# Minibinder interface with a bacterial DUF262 domain-containing protein

The target is a bacterial DUF262 domain-containing protein.

Target sequence: MTTLSEHQDLILEEIAKARQEIKTDGYDMSVGEIISLYNTDEIKLDPEFQRLFRWKDHQKTKLIESILIGIPIPEIFVAQKDDGTWHVVDGVQRLSTIIQLVGSLKDYPELTLTSCKYIPHLEGKKWVDLPLKIQREFRKIKIKN

Starting binder: HLTFDEFKERYLKRFEKRWSDLFKKWVEDSKPSKLLIAIFLDLKKTEMEYLKEQFEELKKELQ

The two are predicted to dock like this:
């Protein structure tokens, strides 16, 4: 007699075996998808790593300006845990900055852009002050992981 | 069992490789202007400065 838990374990084993026999590329996620997964705790910025979230405002702003201009950024690396959640291993500062900009970063205020070098009219602006077109384009940007 | 210096060196090597690979692919695919390349390098420099600050702070915590 096979219990429900035993069926689930067999399914996980069959999936794991199939994954070993399939070469897969990494996949891209939009900024909007990443924010959604963060809000549901499916992507986690480990609290111990968050004590190292110490980018100054000018560093955060430079990232945001660069993204809006279309400068490519490096991949984000996550580790999948046994329960299927993802924990960020590399790129936590970039991801935290993106989430903070839109006001979704837990325990942090939304980001005010300062020391703007490339887009001067962003100075002093927050997410809600950005043109709606720019907000929509930003959410569609693909982040590799 | 890596020392602090060995860990830092491996991390910085991985940082450089990741940014170099990104740059090469970007240049090949998009043929960016000199201005865009300067902006890219400025972003990389800013992140490198942050990493050096983080390693200095971590070194202090280990002492």
């Amino acid at each position: 007699m096979t219990t429900l838990s035993e069926h689930q374990d067999l399914i996980l084993e069959e999936i794991a075996k199939a994954r070993q026999e399939i070469k897969t590329d990494g996949y891209d996620m939009s900024v909007g998808e990443i924010i959604s997964l963060y809000n549901t705790d499916e992507i986690k910025l480990d609290p111990e790593f968050q004590r190292l979230f110490r980018w100054k405002d000018h560093q955060k702003t430079k990232l945001i300006e660069s993204i809006l201009i279309g400068i490519p950024i490096p991949e984000i690396f996550v580790a999948q845990k046994d329960d299927g959640t993802w924990h960020v291993v590399d790129g936590v500062q970039r991801l935290s900055t993106i989430i903070q900009l839109v006001g979704s970063l837990k325990d942090y205020p939304e980001l005010t852009l300062t020391s703007c070098k490339y887009i001067p009219h962003l100075e002093g602006k927050k997410w809600v002050d950005l043109p709606l077109k720019i907000q929509r384009e930003f959410r569609k940007i693909k982040i590799k992981n | 069992h890596l020392t602090f210096d060995e860990f830092k060196e491996r991390y910085l090597k991985r940082f450089e490789k990741r940014w170099s690979d990104l740059f090469k692919k970007w240049v090949e695919d998009s043929k960016p202007s000199k201005l865009l390349i300067a902006i890219f390098l400025d972003l990389k420099k800013t992140e490198m400065e942050y990493l050096k600050e983080q390693f200095e702070e971590l070194k202090k915590e280990l002492q």

Every structure and outcome described here is a computational prediction, not a measurement.

## The Pro74 loop and the Lys62 helix

The first variant changes arginine 18 to glutamine, leucine 35 to phenylalanine and glutamine 54 to glutamate. Arg18 lies against target Phe77 and forms a salt bridge with Asp90, Leu35 has no stable partner, and Gln54 grazes target Leu52 and Arg54. The variant ranks higher and becomes the incumbent, the design on which further substitutions are made. Gln18 now meets target Pro74 and Glu54 meets target Phe53, while Phe35 remains unengaged. The salt bridge seems dispensable, though no single substitution can take the credit.

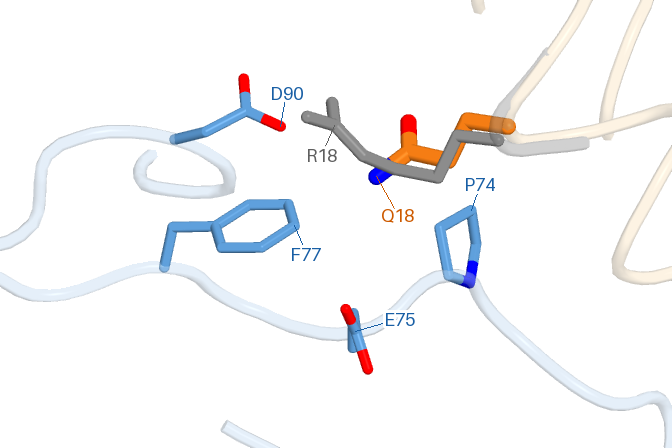
Arginine 18 to glutamine, with the old side chain gray, the new one orange, and target Pro74, Glu75, Phe77 and Asp90 blue. Each close-up shows one of several predicted models, with close polar atoms joined by dashes; some don't hold up in repeat predictions, and the text doesn't count them.

Next come glutamine 18 to isoleucine, leucine 36 to isoleucine and leucine 43 to tyrosine. On the target, Gln18 touches Pro74, Leu36 touches Ile71, and Leu43 touches Lys62 and Leu63. This combination ranks far lower. Ile18 moves to target Phe77, Ile36 loosens, and Tyr43 keeps the leucine's partners. Binder Arg14 also approaches target Arg19, so charge repulsion may contribute alongside the tyrosine's bulk.

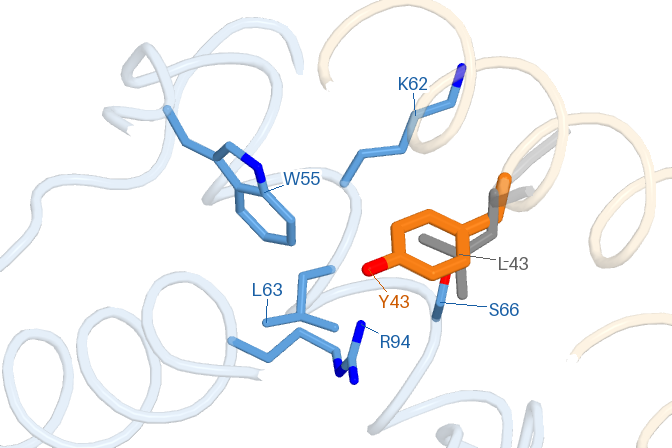
Leucine 43 to tyrosine near target Trp55, Lys62, Leu63, Ser66 and Arg94, with the old binder overlaid on the new pose.

Changing isoleucine 39 to valine shortens a side chain that rests on target Ile69, Ile71 and Tyr118. The substitution is predicted to be neutral and is not kept. Val39 loses Ile69, but binder Phe35 now reaches Tyr118, which may compensate.

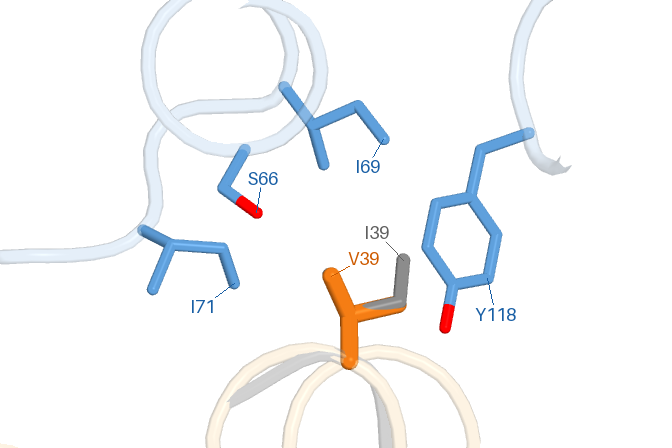
Isoleucine 39 to valine beside target Ser66, Ile69, Ile71 and Tyr118.

Leucine 22 to phenylalanine alters the residue covering target Pro72, Ile73 and Pro74. It is computed to be strongly unfavorable. Phe22 has the same partners, but binder Phe40 loses its contact with Pro72, suggesting that the ring crowds its neighbor on this loop.

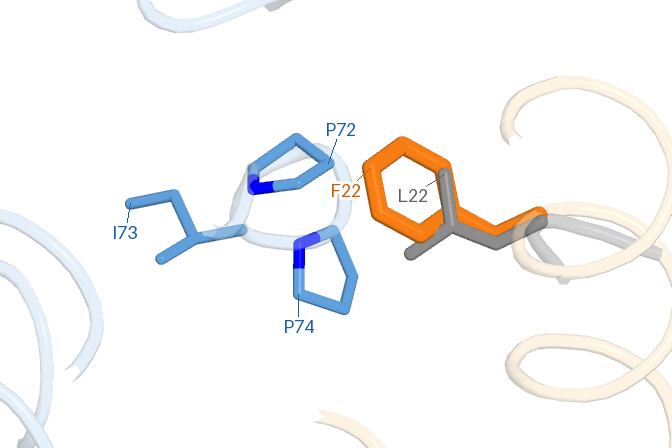
Leucine 22 to phenylalanine at target Pro72, Ile73 and Pro74, with the old binder overlaid on the new pose.

Another variant combines leucine 36 to isoleucine, aspartate 42 to glutamine and leucine 43 to valine. The leucines contact target Ile71, Lys62 and Leu63, while Asp42 forms salt bridges with target Lys62 and Lys117 and a hydrogen bond with Tyr118. The variant ranks far lower, and its placement on the target is unreliable. Loss of the negative charge is a plausible cause, as is putting β-branched residues into a helix.

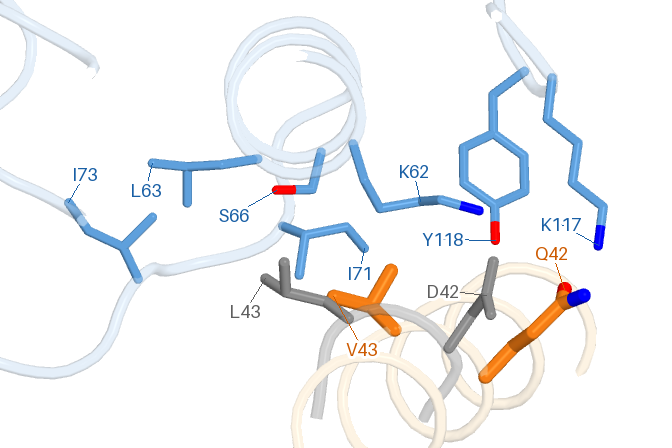
Aspartate 42 to glutamine and leucine 43 to valine, with target residues including Lys62, Leu63, Lys117 and Tyr118.

## The nonpolar patch around Ile71

Phenylalanine 40 to tyrosine adds a hydroxyl to a ring lying on target Ile71 and Pro72. The ranking is essentially unchanged, and the incumbent stays. Tyr40 holds both contacts, so there appears to be room for the hydroxyl. Binder Gln18 also gains a hydrogen bond to target Asp90, without evident benefit.

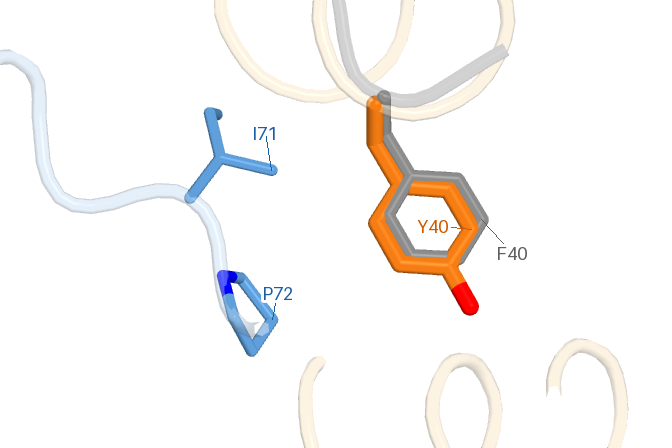
Phenylalanine 40 to tyrosine against target Ile71 and Pro72.

Leucine 22 to isoleucine, phenylalanine 40 to glycine and threonine 46 to alanine are tried together. Leu22 and Phe40 cover the target loop from Ile71 to Pro74, and Thr46 contacts target Gln59 and hydrogen-bonds to Lys62. The set is predicted to be severely deleterious. No dependable pose emerges, but glycine both removes the ring and favors helices poorly, making it one likely contributor.

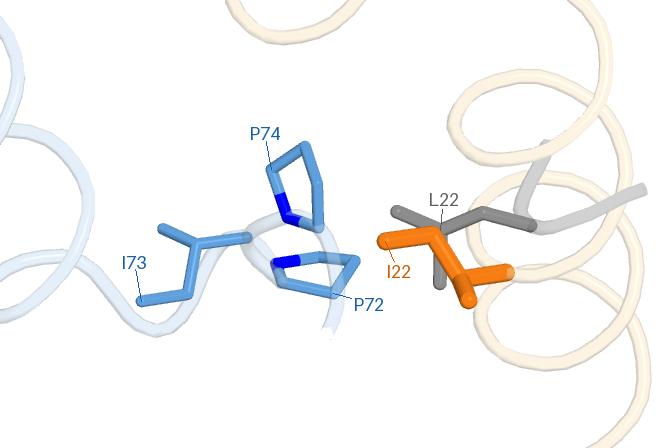
Leucine 22 to isoleucine with target Pro72, Ile73 and Pro74.

Leucine 36 to lysine puts a charge on a residue that touches target Ile71. The variant ranks about level with the incumbent and is not adopted. Lys36 still meets Ile71, probably through the hydrocarbon part of its side chain, while binder Glu54 loses target Phe53.

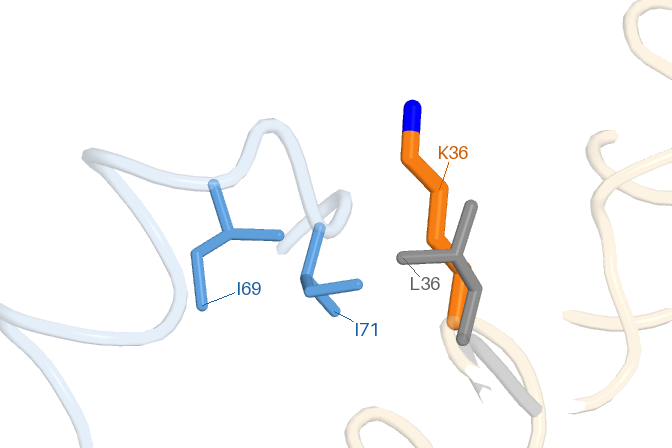
Leucine 36 to lysine next to target Ile69 and Ile71.

## The flanks near Trp55 and Asp90

Tyrosine 50 to alanine removes a ring that contacts target Phe53, Trp55, Gln59 and Gln93, along with a hydrogen bond to the Phe53 backbone. The substitution is computed to be favorable, and this variant becomes the incumbent. Ala50 touches only Trp55, but binder Glu53 gains a salt bridge to target Lys56 and a hydrogen bond to Gln59. A smaller residue may let the helix settle more comfortably here.

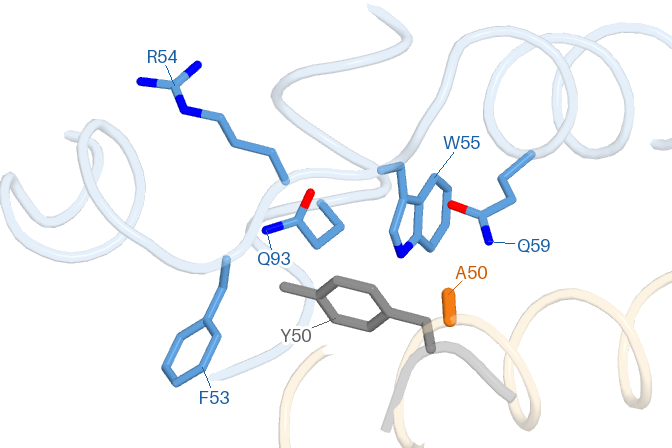
Tyrosine 50 to alanine among target Phe53, Arg54, Trp55, Gln59 and Gln93.

The next variant carries tryptophan 19 to tyrosine, glutamate 54 to lysine and glutamate 57 to lysine. Trp19 sits on target Pro74 and Glu54 on target Phe53, while Glu57 makes no lasting contact. It ranks lower. Tyr19 and Lys54 retain those partners, and Lys54 adds a hydrogen bond to the backbone of target Arg54. However, binder Ala50 leaves target Trp55 and binder Glu53 loses its bond to target Gln59, perhaps because the charge reversals disturb this stretch of helix.

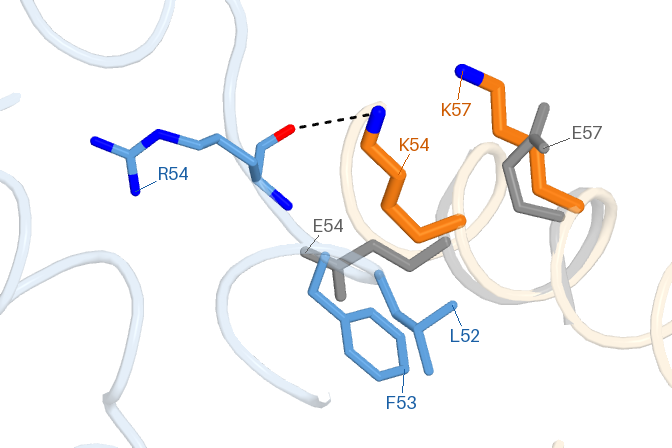
Glutamates 54 and 57 to lysine near target Leu52, Phe53 and Arg54, with the old binder overlaid on the new pose.

Tryptophan 19 to tyrosine returns with arginine 14 to lysine and glutamate 54 to phenylalanine. Trp19 and Glu54 touch target Pro74 and Phe53 respectively, and Arg14 has no regular partner. The outcome is predicted to be neutral, so the incumbent stands. Tyr19 keeps Pro74, Lys14 pairs with target Asp90, and Phe54 covers target Leu52 and Phe53. Binder Leu51 also reaches Phe53, and binder Glu61 pairs with target Arg51. The contacts do not explain why these additions bring no gain.

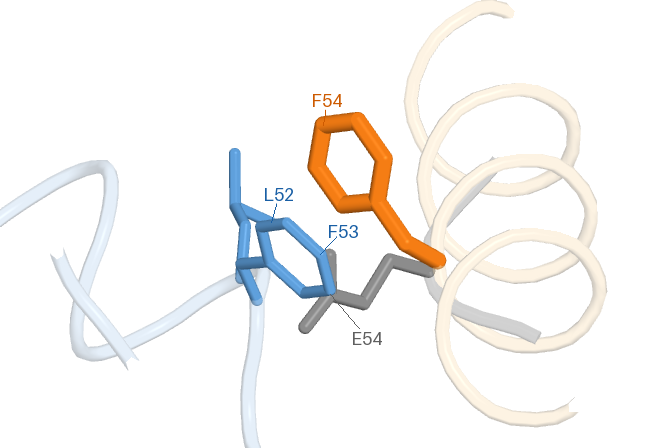
Glutamate 54 to phenylalanine at target Leu52 and Phe53, with the old binder overlaid on the new pose.

Glutamine 18 to phenylalanine replaces a residue that, in the incumbent, touches target Pro74 and hydrogen-bonds to Asp90. This is computed to be unfavorable. Phe18 trades both interactions for contact with target Phe77, suggesting that a hydrogen-bond donor suits the nearby carboxylate better.

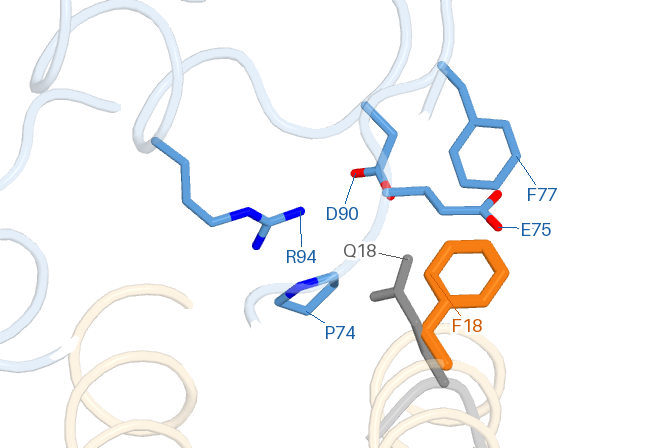
Glutamine 18 to phenylalanine with target Pro74, Glu75, Phe77, Asp90 and Arg94.

## The basic residues Lys56, Lys62 and Lys117

Aspartate 42 to methionine is combined with leucine 43 to alanine and glutamate 61 to aspartate. On the target, Asp42 engages Lys62, Lys117 and Tyr118, Leu43 lies against Lys62, Leu63 and Ser66, and Glu61 touches Leu52. The variant ranks far lower. Met42 still touches Lys62 and Tyr118 but forms no salt bridge or hydrogen bond, and Ala43 and Asp61 only skim the surface. Lost charge pairing and lost packing probably both matter.

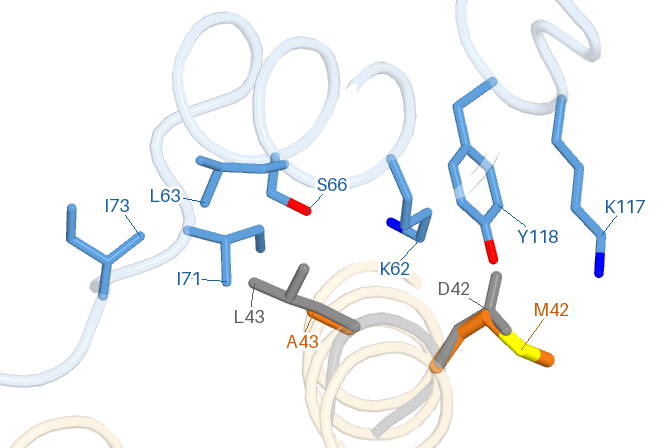
Aspartate 42 to methionine and leucine 43 to alanine, with target residues including Lys62, Leu63, Ser66, Lys117 and Tyr118.

Another variant makes arginine 14 to leucine, aspartate 42 to serine and glutamate 53 to arginine substitutions. Arg14 is unengaged, Asp42 bridges target Lys62 and Lys117, and Glu53 contacts target Lys56 and Gln59. The predicted effect is strongly deleterious. The binder shifts, Leu14 finds no partner, and Ser42 and Arg53 make only hydrogen bonds, to Lys62 and Gln59 respectively. Removing acids that face lysines likely spoils the charge match.

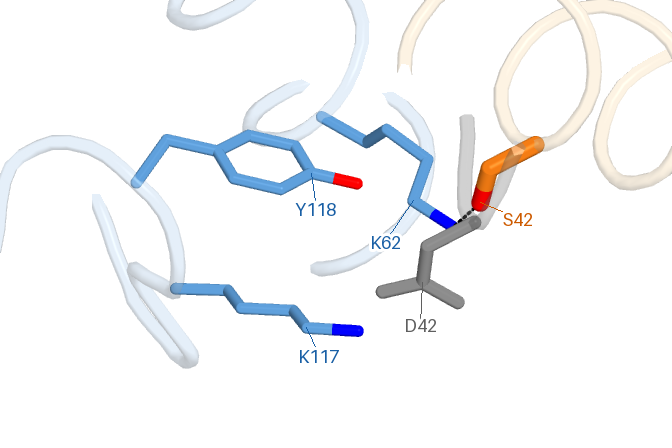
Aspartate 42 to serine beside target Lys62, Lys117 and Tyr118.

Glutamate 53 to aspartate shortens the acid that reaches target Lys56 and Gln59. The ranking hardly moves, and the incumbent is retained. Asp53 holds neither contact, so these interactions seem optional and are unlikely to explain the gain from Ala50 by themselves.

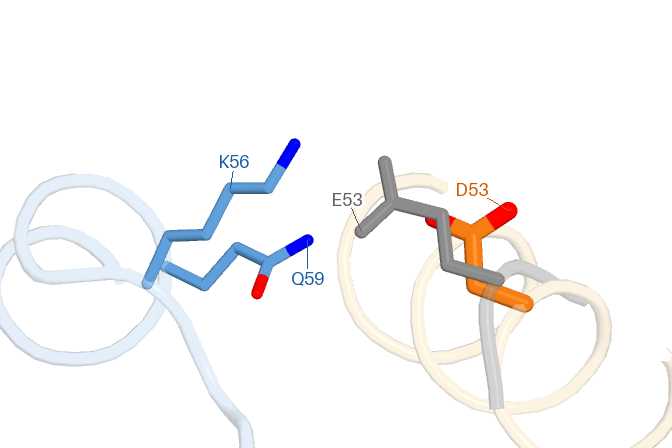
Glutamate 53 to aspartate near target Lys56 and Gln59.

Isoleucine 39 to phenylalanine, phenylalanine 40 to alanine and aspartate 42 to tyrosine alter one helical turn. Between them, the original residues contact target Ile69, Ile71, Pro72, Lys62, Lys117 and Tyr118. This set is computed to be highly unfavorable, and the binder cannot be placed with confidence. Redistributed bulk and the missing charge may both be responsible.

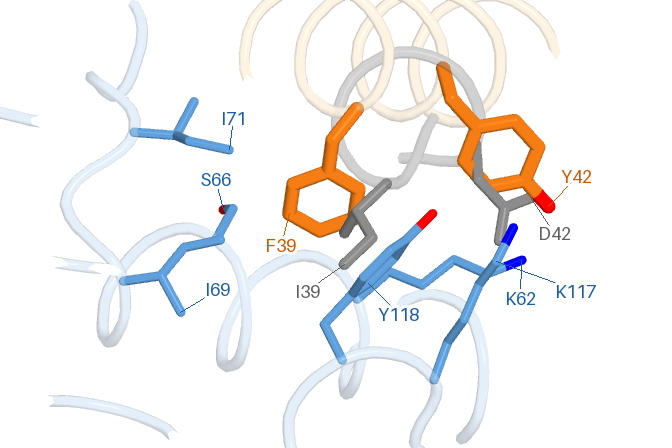
Isoleucine 39 to phenylalanine and aspartate 42 to tyrosine, with target Lys62, Ser66, Ile69, Ile71, Lys117 and Tyr118.

Tryptophan 26 to phenylalanine accompanies aspartate 42 to valine and glutamate 61 to aspartate. On the target, Trp26 rests on Ile71 and Pro72, Asp42 engages Lys62, Lys117 and Tyr118, and Glu61 touches Leu52. The variant ranks lower. Phe26 keeps its partners, Val42 merely touches Lys62, and Asp61 disengages. The lost salt bridges are again a likely cause, although position 42 is never changed alone.

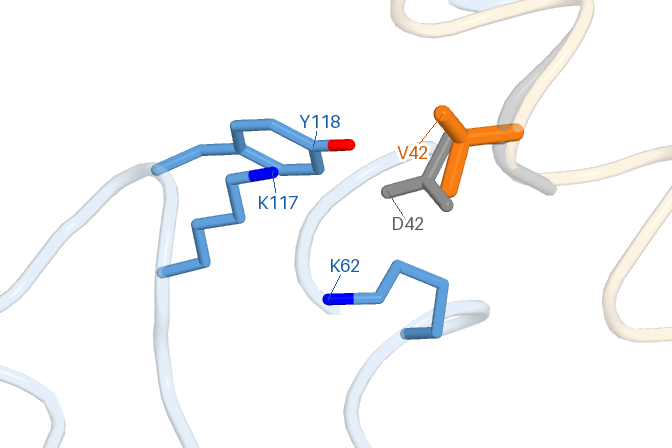
Aspartate 42 to valine facing target Lys62, Lys117 and Tyr118.

## The whole interface

The best design carries arginine 18 to glutamine, leucine 35 to phenylalanine, tyrosine 50 to alanine and glutamine 54 to glutamate. It ranks far higher than the starting binder, and its interface is predicted with confidence.

Final sequence: HLTFDEFKERYLKRFEKQWSDLFKKWVEDSKPSKFLIAIFLDLKKTEMEALKEEFEELKKELQ

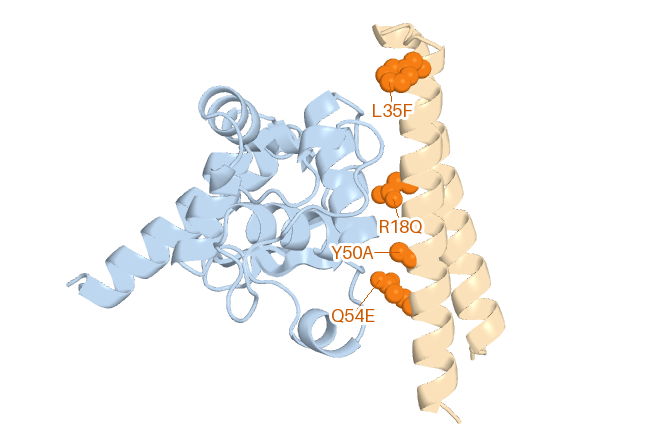
The final complex, with the target pale blue, the binder pale orange, and side chains that differ from the start as orange spheres.

The predictions favor a nonpolar face, made of binder Trp19, Leu22, Trp26, Leu36, Ile39 and Phe40, over the target stretch from Ile69 to Pro74. Beside it, they favor Asp42 against target Lys62, Lys117 and Tyr118, and Leu43 against the Lys62 helix. Every variant replacing either ranks lower, though always with other substitutions present. Binder Thr46 also contacts that helix, and Glu47, which is never varied, pairs with target Arg94.

On the flanks, the models prefer a small alanine at binder position 50 and polar glutamine over phenylalanine at 18. They tolerate Lys36, Val39, Tyr40 and Asp53 individually. They disfavor phenylalanine at 22, along with combinations that strip the ring from 40, remove the charge at 42, or place lysines at both 54 and 57.